# Design review: a minibinder for mannose-1-phosphate guanylyltransferase

The target was mannose-1-phosphate guanylyltransferase from Syntrophobacterales.

Target sequence: MNVVIMAGGSGTRFWPLSREKRPKQFLDIIGDRPMIFQTYERIRPLASDKDIYVVVGQNHEEETRKIFSSTGVSIVVEPFGRNTAPCIGLAALIISSHDQDEPVVILPADHYIVKPDVFRQDILKALKVASEEDCIVTLGILPTRPETGYGYIEREERDLGVPGLYRVKMFVEKPDIETAKRYLESGRFFWNAGIFIAKPSVLLKEFEKYMPSFYRGLLELKAHIGKPSFDRVLRRVYEDVENISFDYAIMEKTDRPVYVVASDCGWSDVGSWYSLYELRAVDEASKEGNVVDGDGAFFHSRRCFVMNRSGRWIALLGLEGVLVVDTPDALLVARLEDHQKVREITDFLKREGMDHLR

Starting binder sequence: MTKREIAYNYRSGVAKLFYAFMALKKLGKVEEAEKVLKIMEKLLEEARENNPYYEEIKETVEDVKEFLKKMKEEQ

Predicted complex (target, then binder):
Amino acid sequence: MNVVIMAGGSGTRFWPLSREKRPKQFLDIIGDRPMIFQTYERIRPLASDKDIYVVVGQNHEEETRKIFSSTGVSIVVEPFGRNTAPCIGLAALIISSHDQDEPVVILPADHYIVKPDVFRQDILKALKVASEEDCIVTLGILPTRPETGYGYIEREERDLGVPGLYRVKMFVEKPDIETAKRYLESGRFFWNAGIFIAKPSVLLKEFEKYMPSFYRGLLELKAHIGKPSFDRVLRRVYEDVENISFDYAIMEKTDRPVYVVASDCGWSDVGSWYSLYELRAVDEASKEGNVVDGDGAFFHSRRCFVMNRSGRWIALLGLEGVLVVDTPDALLVARLEDHQKVREITDFLKREGMDHLR
Amino acid sequence: MTKREIAYNYRSGVAKLFYAFMALKKLGKVEEAEKVLKIMEKLLEEARENNPYYEEIKETVEDVKEFLKKMKEEQ
């Protein structure tokens, strides 16, 4: 089997710890390793390092090579980000150039999985289907709430004679709350985690059909694999390619068979400082619900979260529900409940031209 | 089993019981649906402190209570 870890994200929701030059997947915000390396650790029991590809933007190449320096994985460098569709197409081309068509498992680099053994079992089920048929297989996360921030996958009513394996009826965009409640009540919808399994040849045929200009660029690029000219041709192809997700470009349009493996692996997108606090508090919170990472202490305080990367000692006195994130060049102090408003700060930094802080 | 796995399994368990409840509701099996709700309520109470999924579990249990009320009114 082959594996692609997509590390092209640039989100700043974990500002000031995350920056444009160092997004969430490179951070060790949960556990003791960067999230991208945890993604590798989670899947490596199923694949040889030589068959694992980490696709990363040029701005992050050096850090990625450091993180993976003790491994045999291949680093694939994009000149810049164009969302997931070009990332997947590039990886599929490179894999196909090695005269093999074993299915590829495509993984986002910035997710957390509570039950990795269940995840691997679900991946093995998907791999079997993708190896036996020219199809695309995805994982469908069992919904636990009527979430409006996720895409959904509608399954057909009957399984395929294998428990938890269904034909996909459609992919559905982020619904409103009433629609999400109906999806949950029906029992026929899953969360879309952005995990895809297919043969490289199947992927390339979908790009030929739905992104034909990009596909022609990939064919040109193929002749340059392993040559000094590769980076020049790749940059030209990327300058012209649409900035579009695989979901929008392919999955919502394809007439190819699409299947979903129902998964209850404890998937989380770790979407905010608040969600991170909740995950870490389970193991790390004091009796009063306080969590500190780095040097600090709490006095008369409850449900506070300190992420200290500044080298100074931090004390919180008489506070409740406060987030403190301290870095060498920026300090955030916020109410945990206002975690979603961090975007306003990053927007302000952009408007004011304070690029050294964003 | 880690603390995170235990906490998640409460959420996952309640979600699976919700799906079972909805099947029992479709079949009109009121007594069995009530038994499922009682189990869900016990899991909610056990999740009350130090489970990050408590509010999700609570919302699900409240929805099931409302569904059961309507189900009994239709008999």

All structures and binding outcomes described here were computed, and none was measured.

## Helix 1 against the target's Val282 and Thr144

The first mutant swapped Lys3 to Arg at the start of the binder's helix 1, where the lysine only grazed target Val282 and Asp283. The swap was predicted to be neutral, so the starting sequence remained the working design. Arginine lay against Val282 and hydrogen-bonded to its backbone, but these contacts apparently added little.

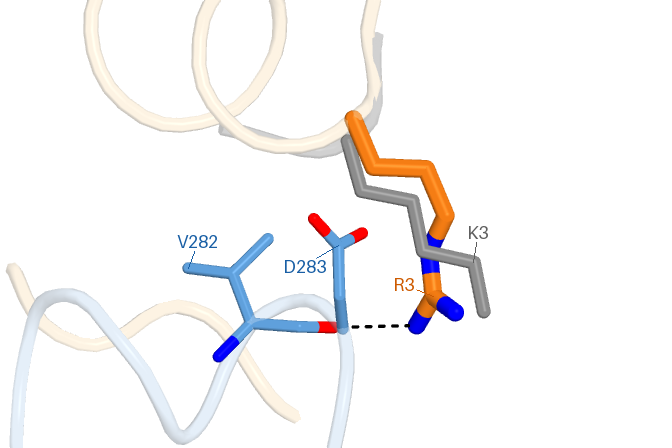
Lys3 to Arg, with the old side chain in gray, the new one in orange, and target Val282 and Asp283 in blue. Throughout, dashed lines are the polar contacts of just the one model drawn; the description keeps to bonds found in a majority of the models.

Next came Arg4 to His. The arginine had packed against target Tyr112, Val114 and Val282, hydrogen-bonded to Tyr112 and the Leu279 backbone, and formed a salt bridge with Asp283. The mutant was predicted to bind more weakly. Its placement was uncertain, but histidine, shorter and mostly uncharged, probably could not span the same partners.

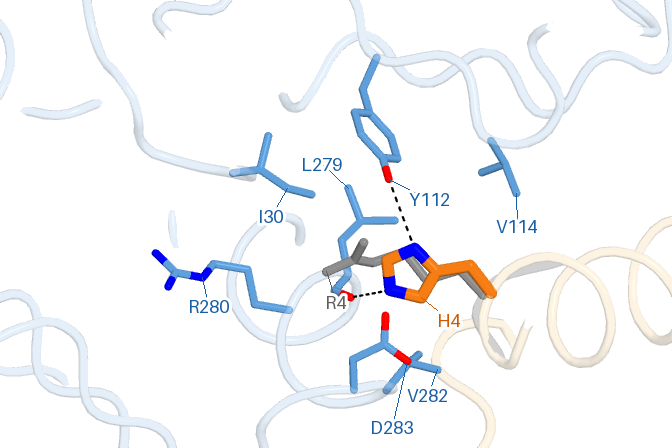
Arg4 to His, with target Tyr112, Val114, Leu279, Val282 and Asp283.

Ala15 to Leu enlarged a residue midway along helix 1 that rested on target Thr144. This mutant ranked lower and gave no reliable binding geometry. Leucine's branched shape may have suited the spot poorly, though that would not exclude every larger side chain.

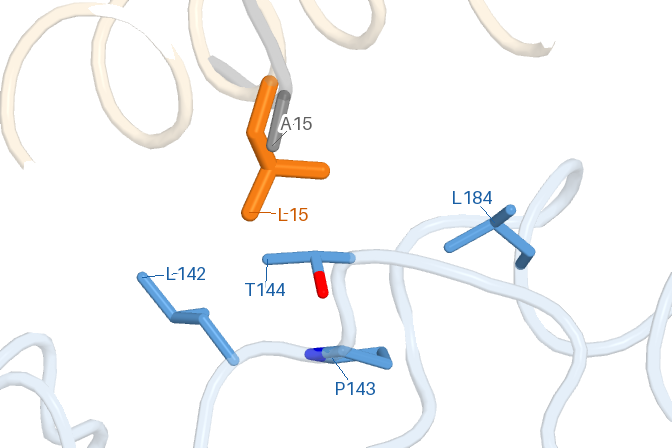
Ala15 to Leu, with target Leu142, Pro143, Thr144 and Leu184.

## Helix 1 along the surface from target Lys115 to Glu185

One mutant combined Arg4 to Trp, Tyr8 to His and Pro52 to Asn. Arg4 held its network around target Tyr112 and Asp283, while Tyr8 lay against target Lys115, Asp264 and Gly266 and hydrogen-bonded to Asp264. Pro52, in a binder loop, touched target Glu278 and Val282. Predicted affinity was far lower. The new contacts could not be assigned; losing the polar bonds of Arg4 and Tyr8 was a plausible cause, but no swap was isolated.

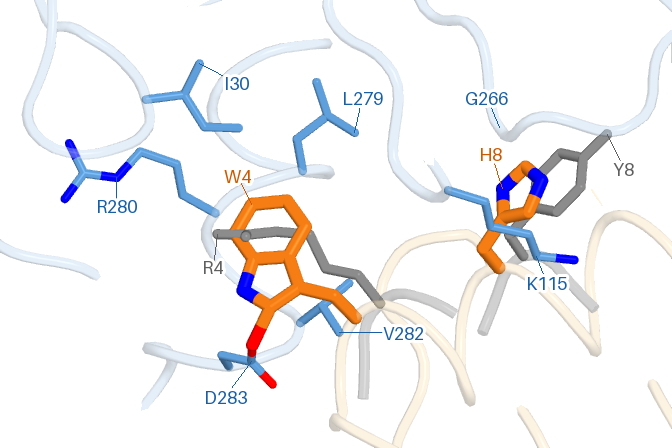
Arg4 to Trp and Tyr8 to His, with target Lys115, Gly266, Val282 and Asp283.

Farther along helix 1, Met22 to Asp replaced a side chain that leaned on target Glu185. The swap was predicted to destabilize the complex severely. No trustworthy arrangement emerged, but a carboxylate brought near Glu185 would likely be repelled.

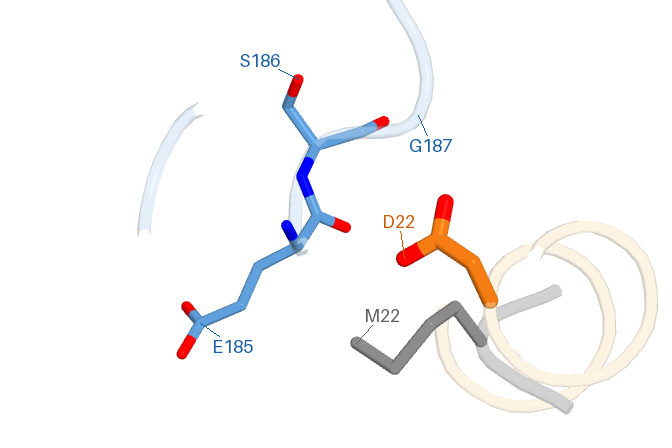
Met22 to Asp, with target Glu185, Ser186 and Gly187.

Glu5 to Met, Tyr8 to Leu and Lys16 to Arg were tried together. Glu5 had touched target Val114 and Lys115, Tyr8 had hydrogen-bonded to target Asp264, and Lys16 had formed a salt bridge with that aspartate while contacting target Leu142. The combination was predicted to be deleterious, and its binding mode was unresolved. Leucine lacks tyrosine's ring and hydroxyl, which may have mattered, although the other swaps could have contributed.

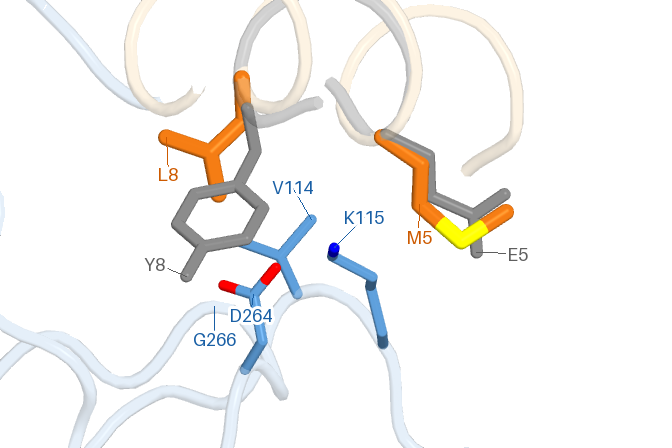
Tyr8 to Leu and Glu5 to Met, with target Val114, Lys115, Asp264 and Gly266.

Another mutant carried Lys3 to Tyr, Tyr8 to Lys and Arg11 to Tyr. Lys3 had skimmed target Val282, and Tyr8 had sat against target Lys115 and Asp264. Arg11 had packed against and hydrogen-bonded to target Thr144, near the like charge of Arg145. The mutant ranked far lower and could not be placed with confidence. Any relief of repulsion at position 11 was perhaps outweighed by losing the Tyr8 and Arg11 contacts.

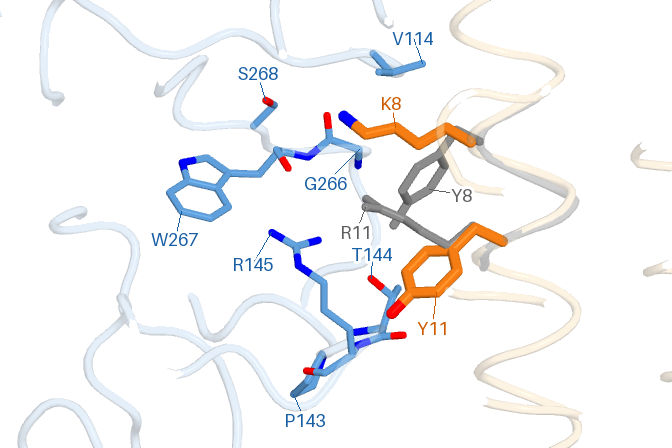
Tyr8 to Lys and Arg11 to Tyr, overlaid on the working design's pose, with target Val114, Thr144, Arg145 and Gly266.

Phe18 to Lys exchanged a helix 1 ring that rested on target Leu184 and Glu185. Predicted affinity was about the same, and the swap was not kept. The lysine found no lasting partner, even with Glu185 nearby, suggesting that packing at this position contributed little.

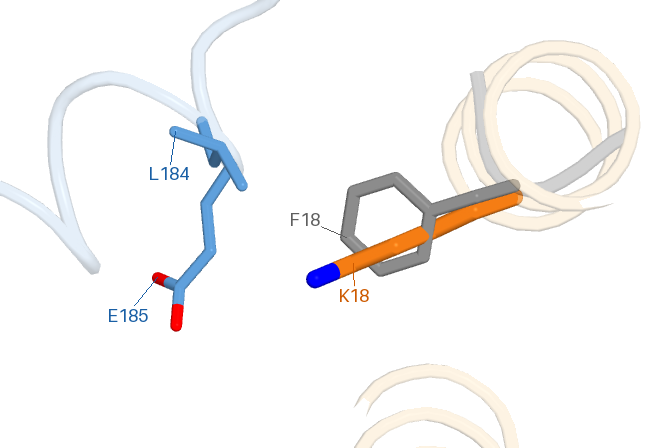
Phe18 to Lys, with target Leu184 and Glu185.

Glu5 to Asp and Tyr8 to Glu changed two residues that lay against target Lys115, with Glu5 also touching Val114 and Tyr8 also meeting Asp264 and Gly266. This pair was predicted to bind much more weakly. Without a dependable structure the cause remained an inference, but glutamate would replace a hydrogen-bond donor to Asp264 with a repelling charge.

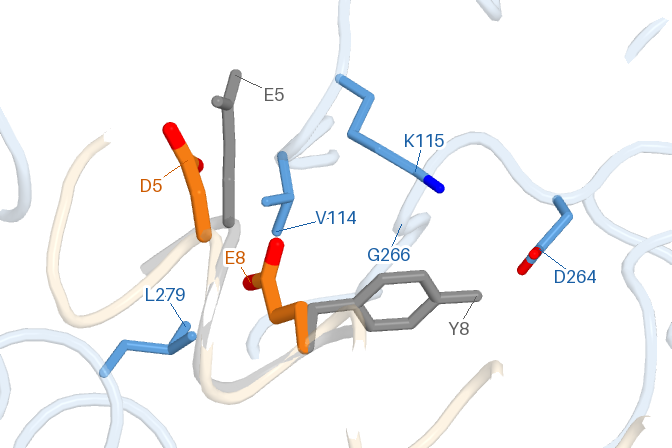
Tyr8 to Glu and Glu5 to Asp, overlaid on the working design's pose, with target Val114, Lys115, Asp264 and Gly266.

The next mutant joined Asn9 to Asp, Ala15 to Tyr and Glu56 to Gln. Asn9 had hydrogen-bonded to target Lys115, and Ala15 had touched target Thr144. Glu56, on helix 3, had hydrogen-bonded to Thr144 and formed a salt bridge with target Arg145. The set was predicted to be neutral, leaving the starting sequence as the working design.

Asp9 formed a salt bridge with Lys115, and Tyr15 spread across target Pro143, Thr144, Arg145 and Leu184, so a flat ring could be accommodated there. Gln56 switched to a hydrogen bond with target Glu278, and Tyr8 lost its packing against Lys115. Gains and losses may have cancelled.

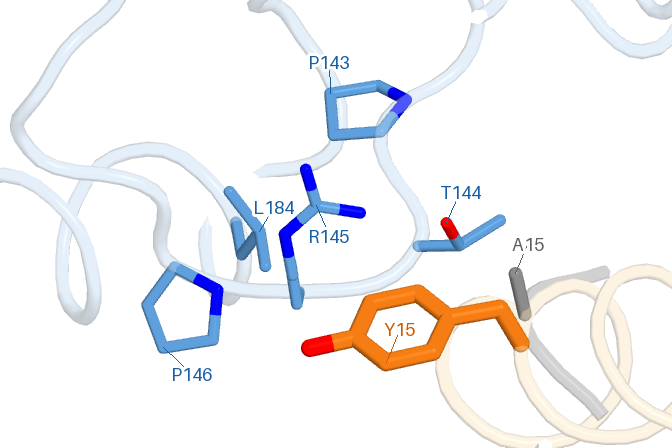
Ala15 to Tyr, with target Pro143, Thr144, Arg145 and Leu184.

## Helix 3, its preceding loop and the far end of helix 1

Thr60 to Lys altered a helix 3 residue that only brushed target Thr144. The mutant was predicted to bind much more tightly and became the working design. Lys60 made only glancing contact with target Thr144 and Leu184, while binder Tyr53 settled against target Glu278. These small changes did not explain so large a gain.

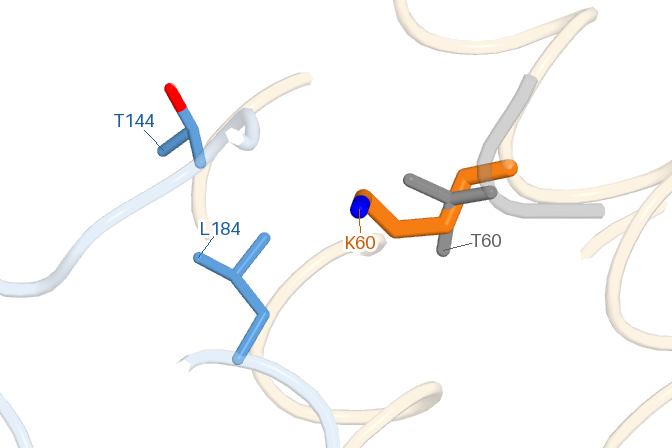
Thr60 to Lys, with target Thr144 and Leu184.

On that background, Tyr19 to Arg was paired with Met22 to Phe in helix 1. Tyr19 had contacted target Leu142, Leu184 and Gly187 and hydrogen-bonded to the Pro143 backbone; Met22 had rested on target Glu185. The pair was predicted to be beneficial, and both swaps were carried forward.

Arg19 kept the backbone bond and the contacts with Leu184 and Gly187, and Phe22 lay against Glu185. Neither Arg19 nor binder Lys16 now packed against Leu142, and binder Glu56 lost its hydrogen bond to target Thr144. A positive charge near Glu185 or a broader packing surface might have helped, but the contributions could not be separated.

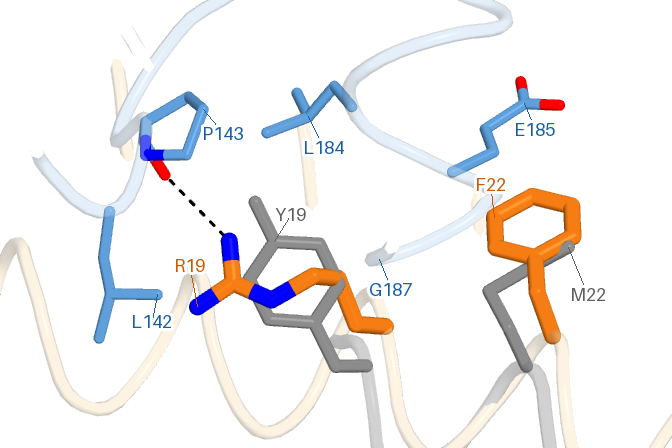
Tyr19 to Arg and Met22 to Phe, with target Leu142, Pro143, Leu184, Glu185 and Gly187.

Phe22 to His and Tyr53 to Asn then replaced the ring against target Glu185 and the loop residue against target Glu278. The mutant ranked about level with the working design and was not adopted. His22 still lay on Glu185, whereas Asn53 scarcely reached Glu278, suggesting that either ring served at position 22 and that the Tyr53 contact was dispensable.

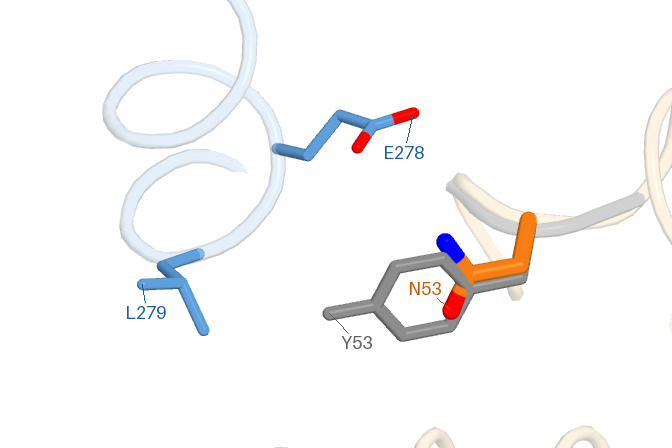
Tyr53 to Asn, with target Glu278 and Leu279.

Leu27 to Glu changed a residue at the far end of helix 1 with no persistent target contact. The swap was predicted to stabilize the complex and entered the working design. Glu27 also stayed clear of the target, so contacts offered no explanation. A charged side chain may simply have suited a solvent-facing position better.

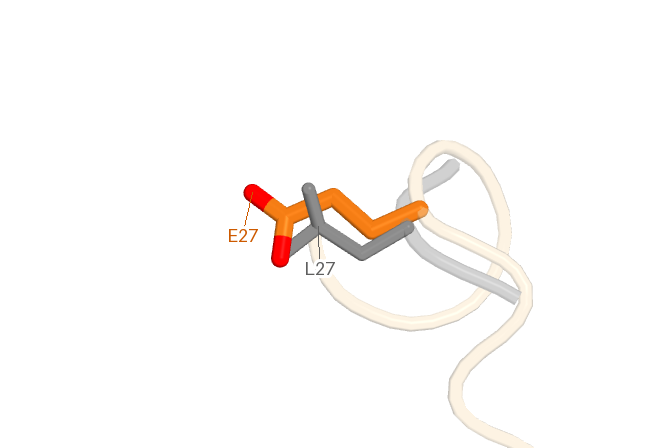
Leu27 to Glu, with no target residue near enough to be drawn.

Tyr53 to His in the loop was combined with Phe67 to Lys and Glu74 to Ala in helix 3. Tyr53 had rested on target Glu278, Phe67 by then only grazed target Glu185, and Glu74 had no regular target partner. Predicted affinity was higher, and all three swaps were kept.

His53 touched Glu278 only lightly, neither Lys67 nor Ala74 held a target contact, and binder Asp63 came close to the like charge of Glu185. The contacts did not account for the gain, although a more positive helix 3 might have complemented that acidic residue from a distance.

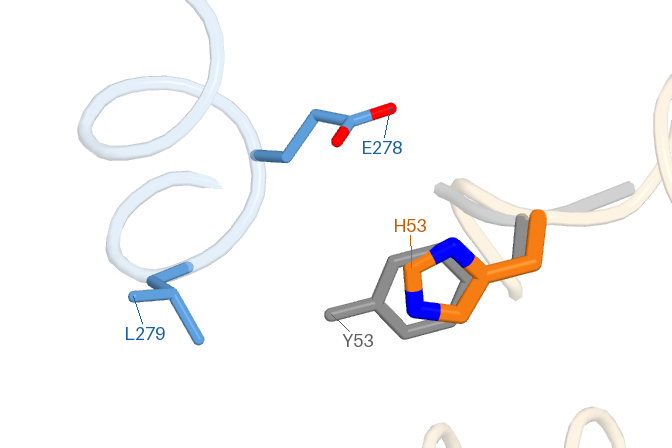
Tyr53 to His, with target Glu278 and Leu279.

## The interface as a whole

The best design carried Tyr19 to Arg, Met22 to Phe, Leu27 to Glu, Tyr53 to His, Thr60 to Lys, Phe67 to Lys and Glu74 to Ala. It ranked far higher than the start, with a confidently predicted interface in which Lys60 hydrogen-bonded to the backbone of target Thr144.

Final binder sequence: MTKREIAYNYRSGVAKLFRAFFALKKEGKVEEAEKVLKIMEKLLEEARENNPHYEEIKEKVEDVKEKLKKMKEAQ

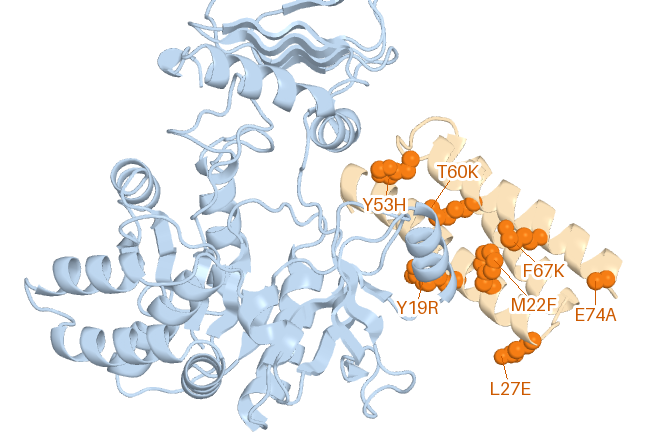
The final complex, with the target in pale blue, the binder in pale orange, and side chains that differ from the start as orange spheres.

The predictions favored an interface carried by helix 1. Arg4 supplied a long, positive side chain reaching target Tyr112, Leu279 and Asp283, while Tyr8, Ser12 and Lys16 surrounded target Asp264 with hydrogen-bond donors and a countercharge. Farther along, they favored Arg19 at the target's Pro143 backbone together with a ring at position 22 against target Glu185. Lysine at position 60, near target Thr144, gave the largest predicted gain, and glutamate was preferred to leucine at position 27, outside the interface. Binder positions 3, 18 and 53 tolerated some change.

The predictions argued against histidine at position 4, leucine at 15 and especially aspartate at 22. Every mutant that replaced Tyr8 also ranked lower, so keeping it was the safer choice, although it was never swapped alone.